# Mutational analysis of a nanobody against a DUF3601 domain-containing protein

Target, a DUF3601 domain-containing protein from Bacteroidota: MGDINNLKNGKRYQVIRSFVDYDYITHHIGETWIFNKTAFLPYEDGLTLHVIENGHDQIYRFQWREEEQAGIIRDFEDYVAELTNELP

Starting nanobody, numbered sequentially along the chain: EVQLVESGGGLVQPGGSLRLSCAASGRTSSTVVMGWYRQAPGKGRELVAGILVVNGSTGYADSVKGRFTISRDNAKNTLYLQMNSLRPEDTAVYYCAFFLRVPGSSSRVLYAYWGQGTLVTVSS

This is the structural model for those sequences.
């Protein structure tokens, strides 16, 4: 079971299964970014994913609720794959 | 080793169409994801469209959804991008990429092969 907290700081990931975050942004197959960290927001059951995408910091929001993104958070390693080489 | 060669770029007027091809050679059997990316001058390389090999699922950048179609021909080992209703902001060098499973790992660890790119210019 590979949740979002198993991602490694500084590693590049690629989306291999599409998902929609809490802000209704669709993350498509082939999207890439460098993983920075996650942050948990306990009063809101919120989790933020902090990445570097095209040289810019980006923050994507999730909610840890079954009707929202809990399944995506819990099984996040089904949605992304690590890339072992740098982009050109 | 995988080699990718893009073709089909050129100059086209707004509203026109182009079809890009990406011919792959070498050992491609462990490919997990194929995709088209583009890079406009002074900008980073961005996703245009991707396809997951195992089930054919596709994804498209919002800026091209409904206008571009990714497809593949397994017999020819070729990836395509059909680009319709082209706009000046689609002007870029277009690259194909094949993302292969690293030997001895699950599909969660990939290595990327890239082509040299093909220029698409959309201009009056």
């Amino acid at each position: 079971m590979g949740d979002i907290n198993n991602l490694k700081n500084g590693k590049r990931y690629q989306v291999i299964r599409s998902f929609v975050d809490y802000d209704y942004i669709t993350h498509h197959i082939g999207e890439t970014w460098i993983f920075n960290k996650t942050a948990f927001l306990p009063y809101e059951d919120g989790l933020t994913l902090h990445v570097i995408e095209n040289g810019h910091d980006q923050i994507y929001r999730f909610q840890w609720r079954e009707e929202e993104q809990a399944g995506i958070i819990r099984d996040f390693e089904d949605y992304v794959a690590e890339l072992t080489n740098e982009l050109p | 080793e995988v080699q990718l060669v893009e073709s089909g770029g050129g100059l086209v007027q707004p509203g026109g169409s182009l079809r890009l091809s990406c011919a792959a050679s070498g050992r491609t059997s462990s490919t997990v994801v194929m995709g088209w990316y583009r890079q406009a001058p002074g900008k980073g390389r961005e996703l245009v469209a991707g396809i997951l090999v195992v089930n054919g699922s596709t994804g498209y950048a919002d800026s091209v959804k409904g206008r571009f179609t990714i497809s593949r021909d397994n017999a020819k080992n070729t990836l395509y991008l059909q680009m319709n209703s082209l706009r000046p902001e689609d002007t870029a060098v277009y690259y194909c990429a094949f993302f292969l499973r690293v030997p001895g790992s699950s599909s969660r660890v990939l290595y990327a092969y890239w082509g040299q790119g093909t220029l698409v210019t959309v201009s009056s």

All structures and binding effects described here are computed, and none has been measured.

## 1. V109H

The CDR3 mutation V109H is predicted to impair binding, so the starting nanobody remains the working design. Valine only grazes target A81, E82 and T84, whereas histidine hydrogen-bonds to E82 and packs against E82 and T84. These added contacts do not explain the decline.

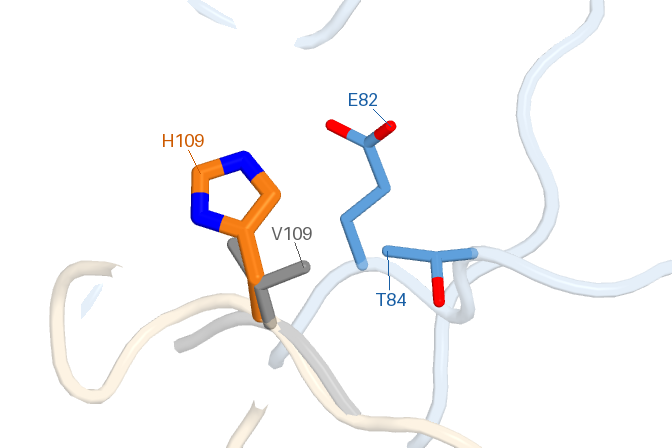
V109H beside target E82 and T84, with the old side chain in gray, the new one in orange and target residues in blue. In every panel, a dashed line is a polar contact in that particular model; the description keeps to bonds found in a majority of the models.

## 2. T58V/L110S/Y111N

T58V/L110S/Y111N is predicted to be strongly deleterious, and no reliable complex is obtained. In the working design, L110 packs against target A81 and L83 and pairs its backbone with E82 and T84. Y111 rests on target N85, and T58 in CDR2 skims I29. Losing leucine's hydrophobic packing is a plausible cause, though not an isolated one.

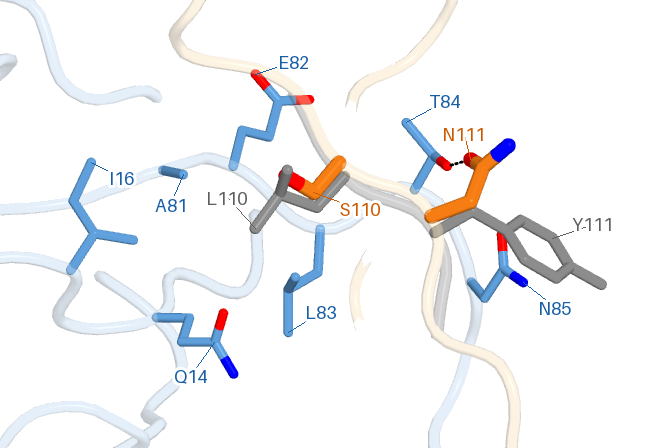
L110S/Y111N with target Q14, I16 and A81 through N85.

## 3. G50L/S57A/R108G

G50L/S57A/R108G scores far below the working design and has no dependable pose. G50 and S57 in CDR2 lie at the edge of target I29, while R108 in CDR3 forms a salt bridge with target E77 and pairs with the E82 backbone. Glycine may loosen that pairing, or leucine may be too large for position 50.

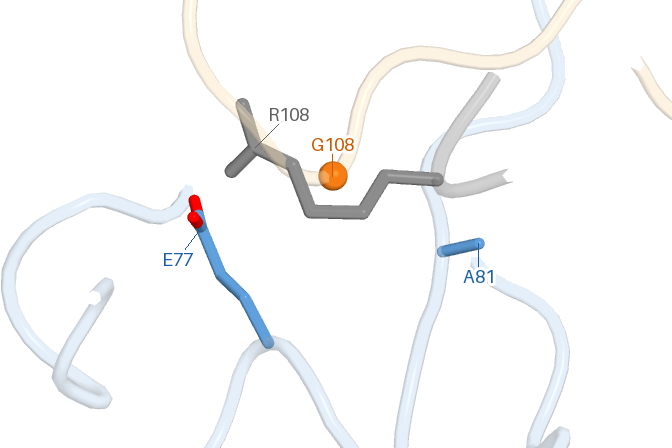
R108G near target E77 and A81.

## 4. R108M

R108M is predicted to improve binding and enters the working design. Methionine gives up the salt bridge and packing with target E77, keeps the backbone hydrogen bond to E82 and packs on A81. Nonpolar contact here appears to be worth more than the ion pair, which may be offset by the cost of desolvating its charges.

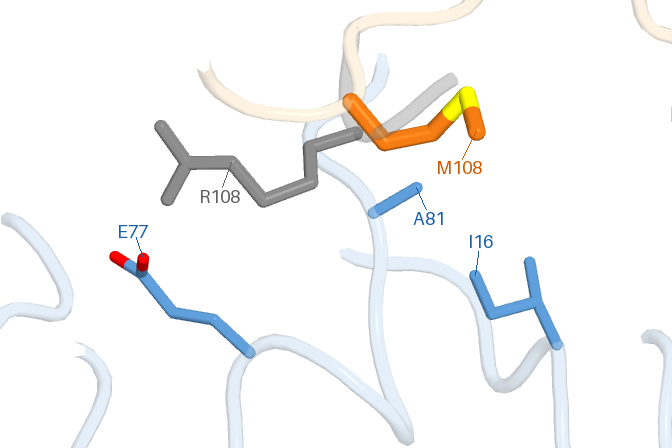
R108M with target I16, E77 and A81.

## 5. L52W/Y111T

The variant L52W/Y111T is expected to be a much weaker binder and cannot be placed with confidence. L52 in CDR2 lightly touches target I16 and I29, and Y111 packs on N85. A rigid indole may not fit beside the isoleucines, although the threonine could also contribute.

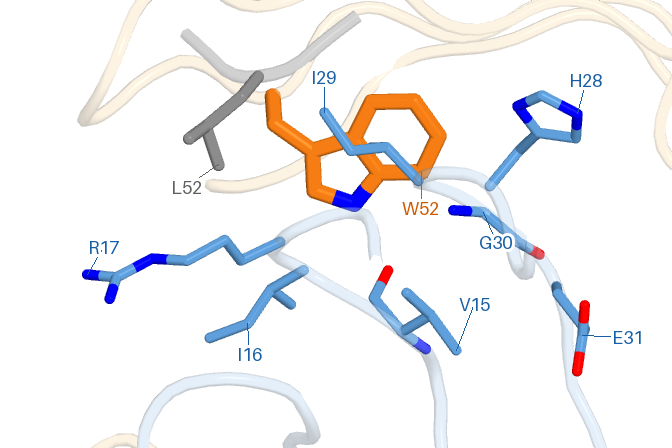
L52W, laid onto the earlier design's pose, beside target V15 through R17 and H28 through E31.

## 6. S57M

S57M is predicted to be neutral and is not retained. Like serine, methionine makes only glancing contact with target I29, so the longer nonpolar side chain finds no additional packing.

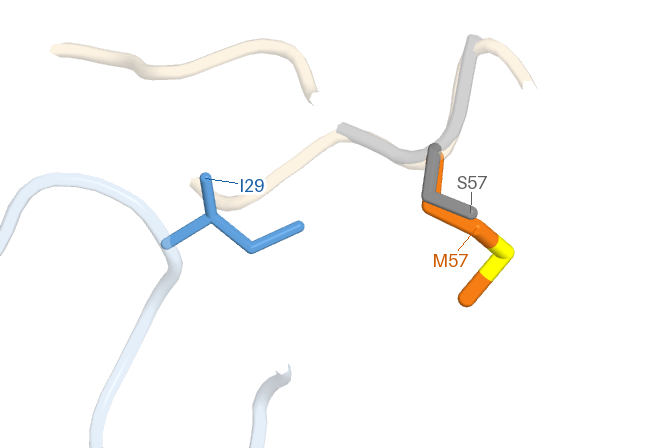
S57M next to target I29.

## 7. G59R/Y111F/A112P

G59R/Y111F/A112P is predicted to impair binding severely, leaving no credible pose. G59 in CDR2 sits at the margin of target H28, where arginine would need far more room. Y111 packs on target N85, to which the A112 backbone is hydrogen-bonded. Proline lacks an amide hydrogen and restricts the backbone, so it could disturb that bond, but the individual effects are unresolved.

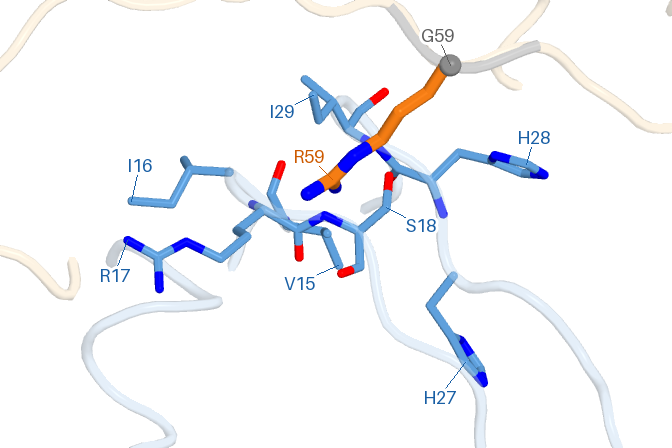
G59R, laid onto the earlier design's pose, near target V15 through S18 and H27 through I29.

## 8. F99R/S107Y

The CDR3 pair F99R/S107Y scores below the working design. F99 packs on target Q14 and L83; arginine keeps the L83 contact, hydrogen-bonds to Q14 and forms a salt bridge with E86. S107 scarcely reaches target E77, whereas tyrosine hydrogen-bonds to the G2 and D3 backbone and packs against a patch including L7, F76 and V80.

Elsewhere, nanobody V33 loses its packing on target Q14 and I29, and R45 shifts from target P88 to L87. The new contacts may therefore come at the expense of the central fit.

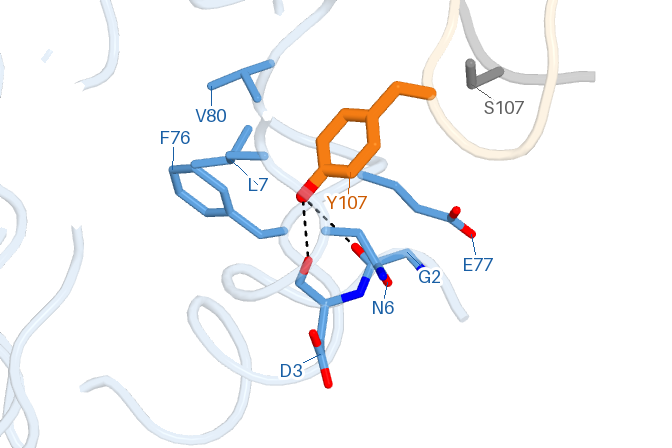
S107Y among target G2, D3, N6, L7, F76, E77 and V80.

## 9. I51Y/L52K/S57E

I51Y/L52K/S57E is predicted to be beneficial, and all three mutations are carried forward. The original CDR2 residues only brush target I29 and, for L52, I16. K52 now packs on both isoleucines and hydrogen-bonds to the I16 backbone, while E57 packs on I29 and hydrogen-bonds to target S18. Y51 remains peripheral.

Lysine and glutamate combine a nonpolar stem with a polar tip, which plausibly suits a surface where isoleucines adjoin hydrogen-bonding groups. The gain cannot be assigned to any one mutation.

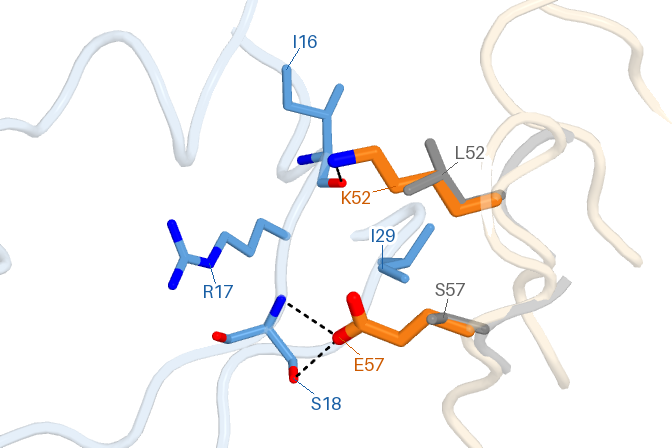
L52K/S57E with target I16, R17, S18 and I29.

## 10. V33D/F99Y

With V33D/F99Y, predicted binding is greatly impaired and no trustworthy pose emerges. V33 in CDR1 packs on target Q14, I16 and I29, and F99 on Q14 and L83. Both mutations put polar groups into this largely nonpolar center. Burying aspartate's charge seems the greater cost, although neither change is examined alone.

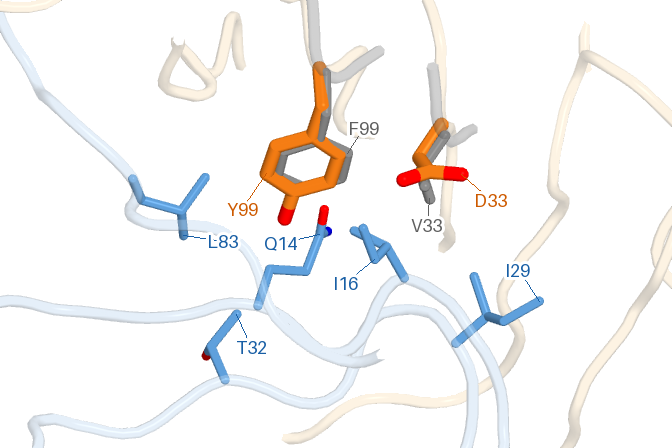
V33D/F99Y with target Q14, I16, I29, T32 and L83.

## 11. K52P/Y111I

K52P/Y111I falls far below the working design in the predictions. Proline retains packing on target I29 but loses lysine's hydrogen bond and packing with I16, and nanobody E57 also loses its contacts with S18 and I29. I111 only skims target T84 and N85, where tyrosine packed on N85. The pattern suggests that proline disrupts the CDR2 contacts as a group.

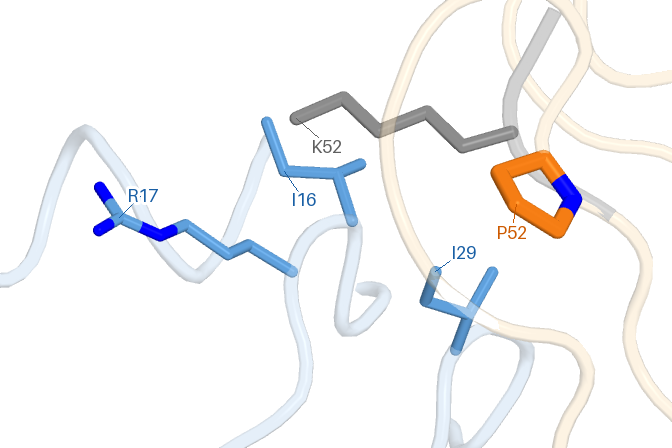
K52P beside target I16, R17 and I29.

## 12. V33L/G59E/Y111N

V33L/G59E/Y111N is expected to be a far weaker binder. L33 packs on the same target residues as valine. E59 replaces glycine's marginal contact with hydrogen bonds to target S18 and H28 and packing on H28 and I29, while nanobody E57 loses its bond to S18. N111 trades packing on target N85 for a hydrogen bond to T84.

Competition between the glutamates or crowding by leucine is possible, but the contacts do not clearly account for so large a decline.

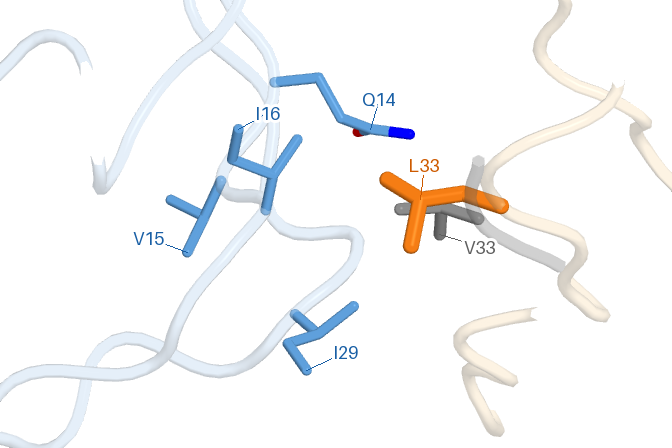
V33L against target Q14, V15, I16 and I29.

## 13. Y111V

Y111V scores about level with the working design, which keeps its tyrosine. Valine barely reaches target T84 and N85, so the ring's packing on N85 appears dispensable. This hints that the accompanying mutations drive the earlier losses involving position 111, although polar replacements may behave differently.

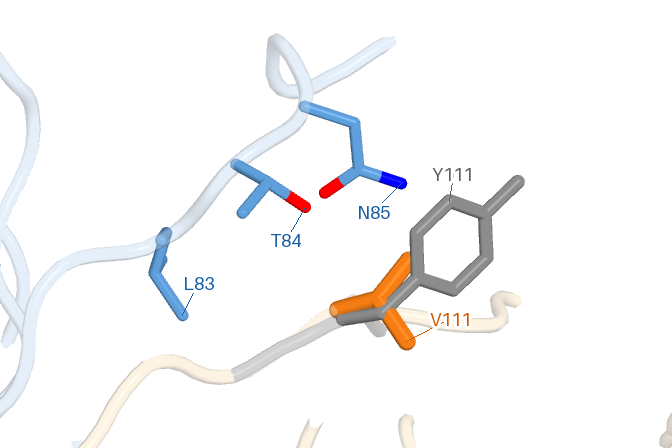
Y111V near target L83, T84 and N85.

## 14. K52R/F99I

K52R/F99I is predicted to be deleterious. Arginine preserves the hydrogen bond to the target I16 backbone and the packing on I29, but packs on target R17 instead of I16, bringing like charges together. Isoleucine keeps phenylalanine's contact with target Q14 but not with L83. Repulsion, lost packing or both could be responsible.

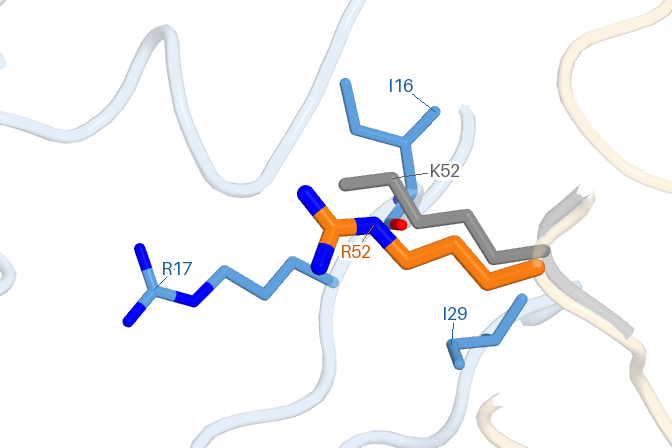
K52R with target I16, R17 and I29.

## 15. Y111K/A112G

Y111K/A112G scores above the working design, and both mutations are adopted. Lysine only grazes target T84 and N85, glycine keeps alanine's backbone hydrogen bond to N85, and nanobody V109 loses packing on T84. The contacts offer no explanation for the gain. Lysine may complement the acidic target, or glycine may relax the loop.

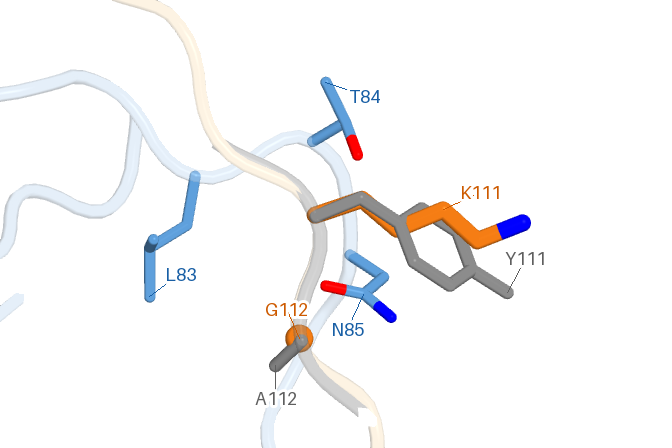
Y111K/A112G beside target L83, T84 and N85.

## 16. L110Y

L110Y is predicted to impair binding sharply and is discarded. Tyrosine keeps the backbone pairing with target E82 and T84 and the packing on A81, but loses L83 and a further hydrogen bond to T84. It instead contacts target I16, which nanobody V33 no longer packs against. This single mutation suggests that the site fits leucine closely and accommodates a bulky ring poorly.

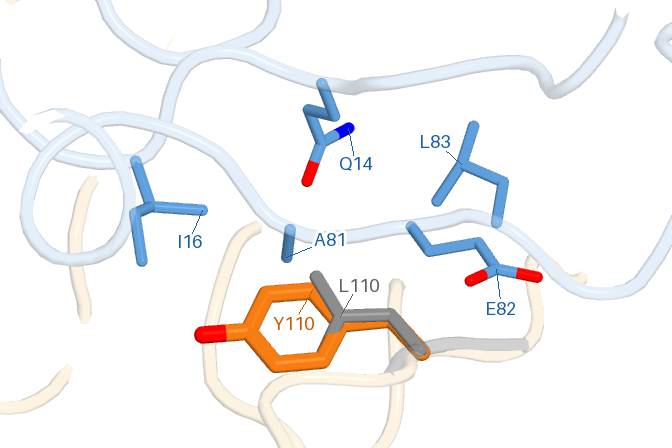
L110Y with target Q14, I16, A81, E82 and L83.

## Final design and target preferences

The best design carries I51Y/L52K/S57E/R108M/Y111K/A112G. It scores far above the starting nanobody, and its interface is predicted with confidence.

Final sequence: EVQLVESGGGLVQPGGSLRLSCAASGRTSSTVVMGWYRQAPGKGRELVAGYKVVNGETGYADSVKGRFTISRDNAKNTLYLQMNSLRPEDTAVYYCAFFLRVPGSSSMVLKGYWGQGTLVTVSS

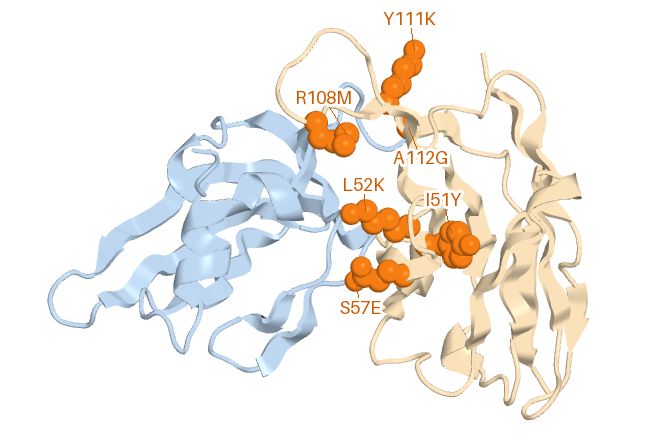
The final complex, with the target in pale blue, the nanobody in pale orange and side chains that differ from the start as orange spheres.

The predictions favor a closely fitted nonpolar center, with nanobody V33, F99, M108 and L110 covering target Q14, I16, I29, A81 and L83. The evidence is most direct for methionine over arginine at 108 and leucine over tyrosine at 110. Backbone hydrogen bonds from CDR3 positions 108, 110 and 112 hold target E82, T84 and N85.

In CDR2, the favored combination includes K52 and E57, which pack on target I29 while hydrogen-bonding to the I16 backbone and S18, respectively. Position 111 needs no aromatic ring and does well as lysine beside G112. The unmutated framework completes the modelled interface: Y37 hydrogen-bonds to target Q14 and G30, Y60 to H28, L47 packs on G30 and E31, and R45 and W114 cover the L87 and P88 end.

Beyond L110Y, the cautions come from combined mutations and are less certain. The predictions disfavor charge at 33 or 99, shrinking 99 or 110, enlarging G50 or G59, proline at 52 or 112, and tryptophan or arginine at 52. Extra polar contacts do not in themselves improve predicted binding, particularly when central packing is lost.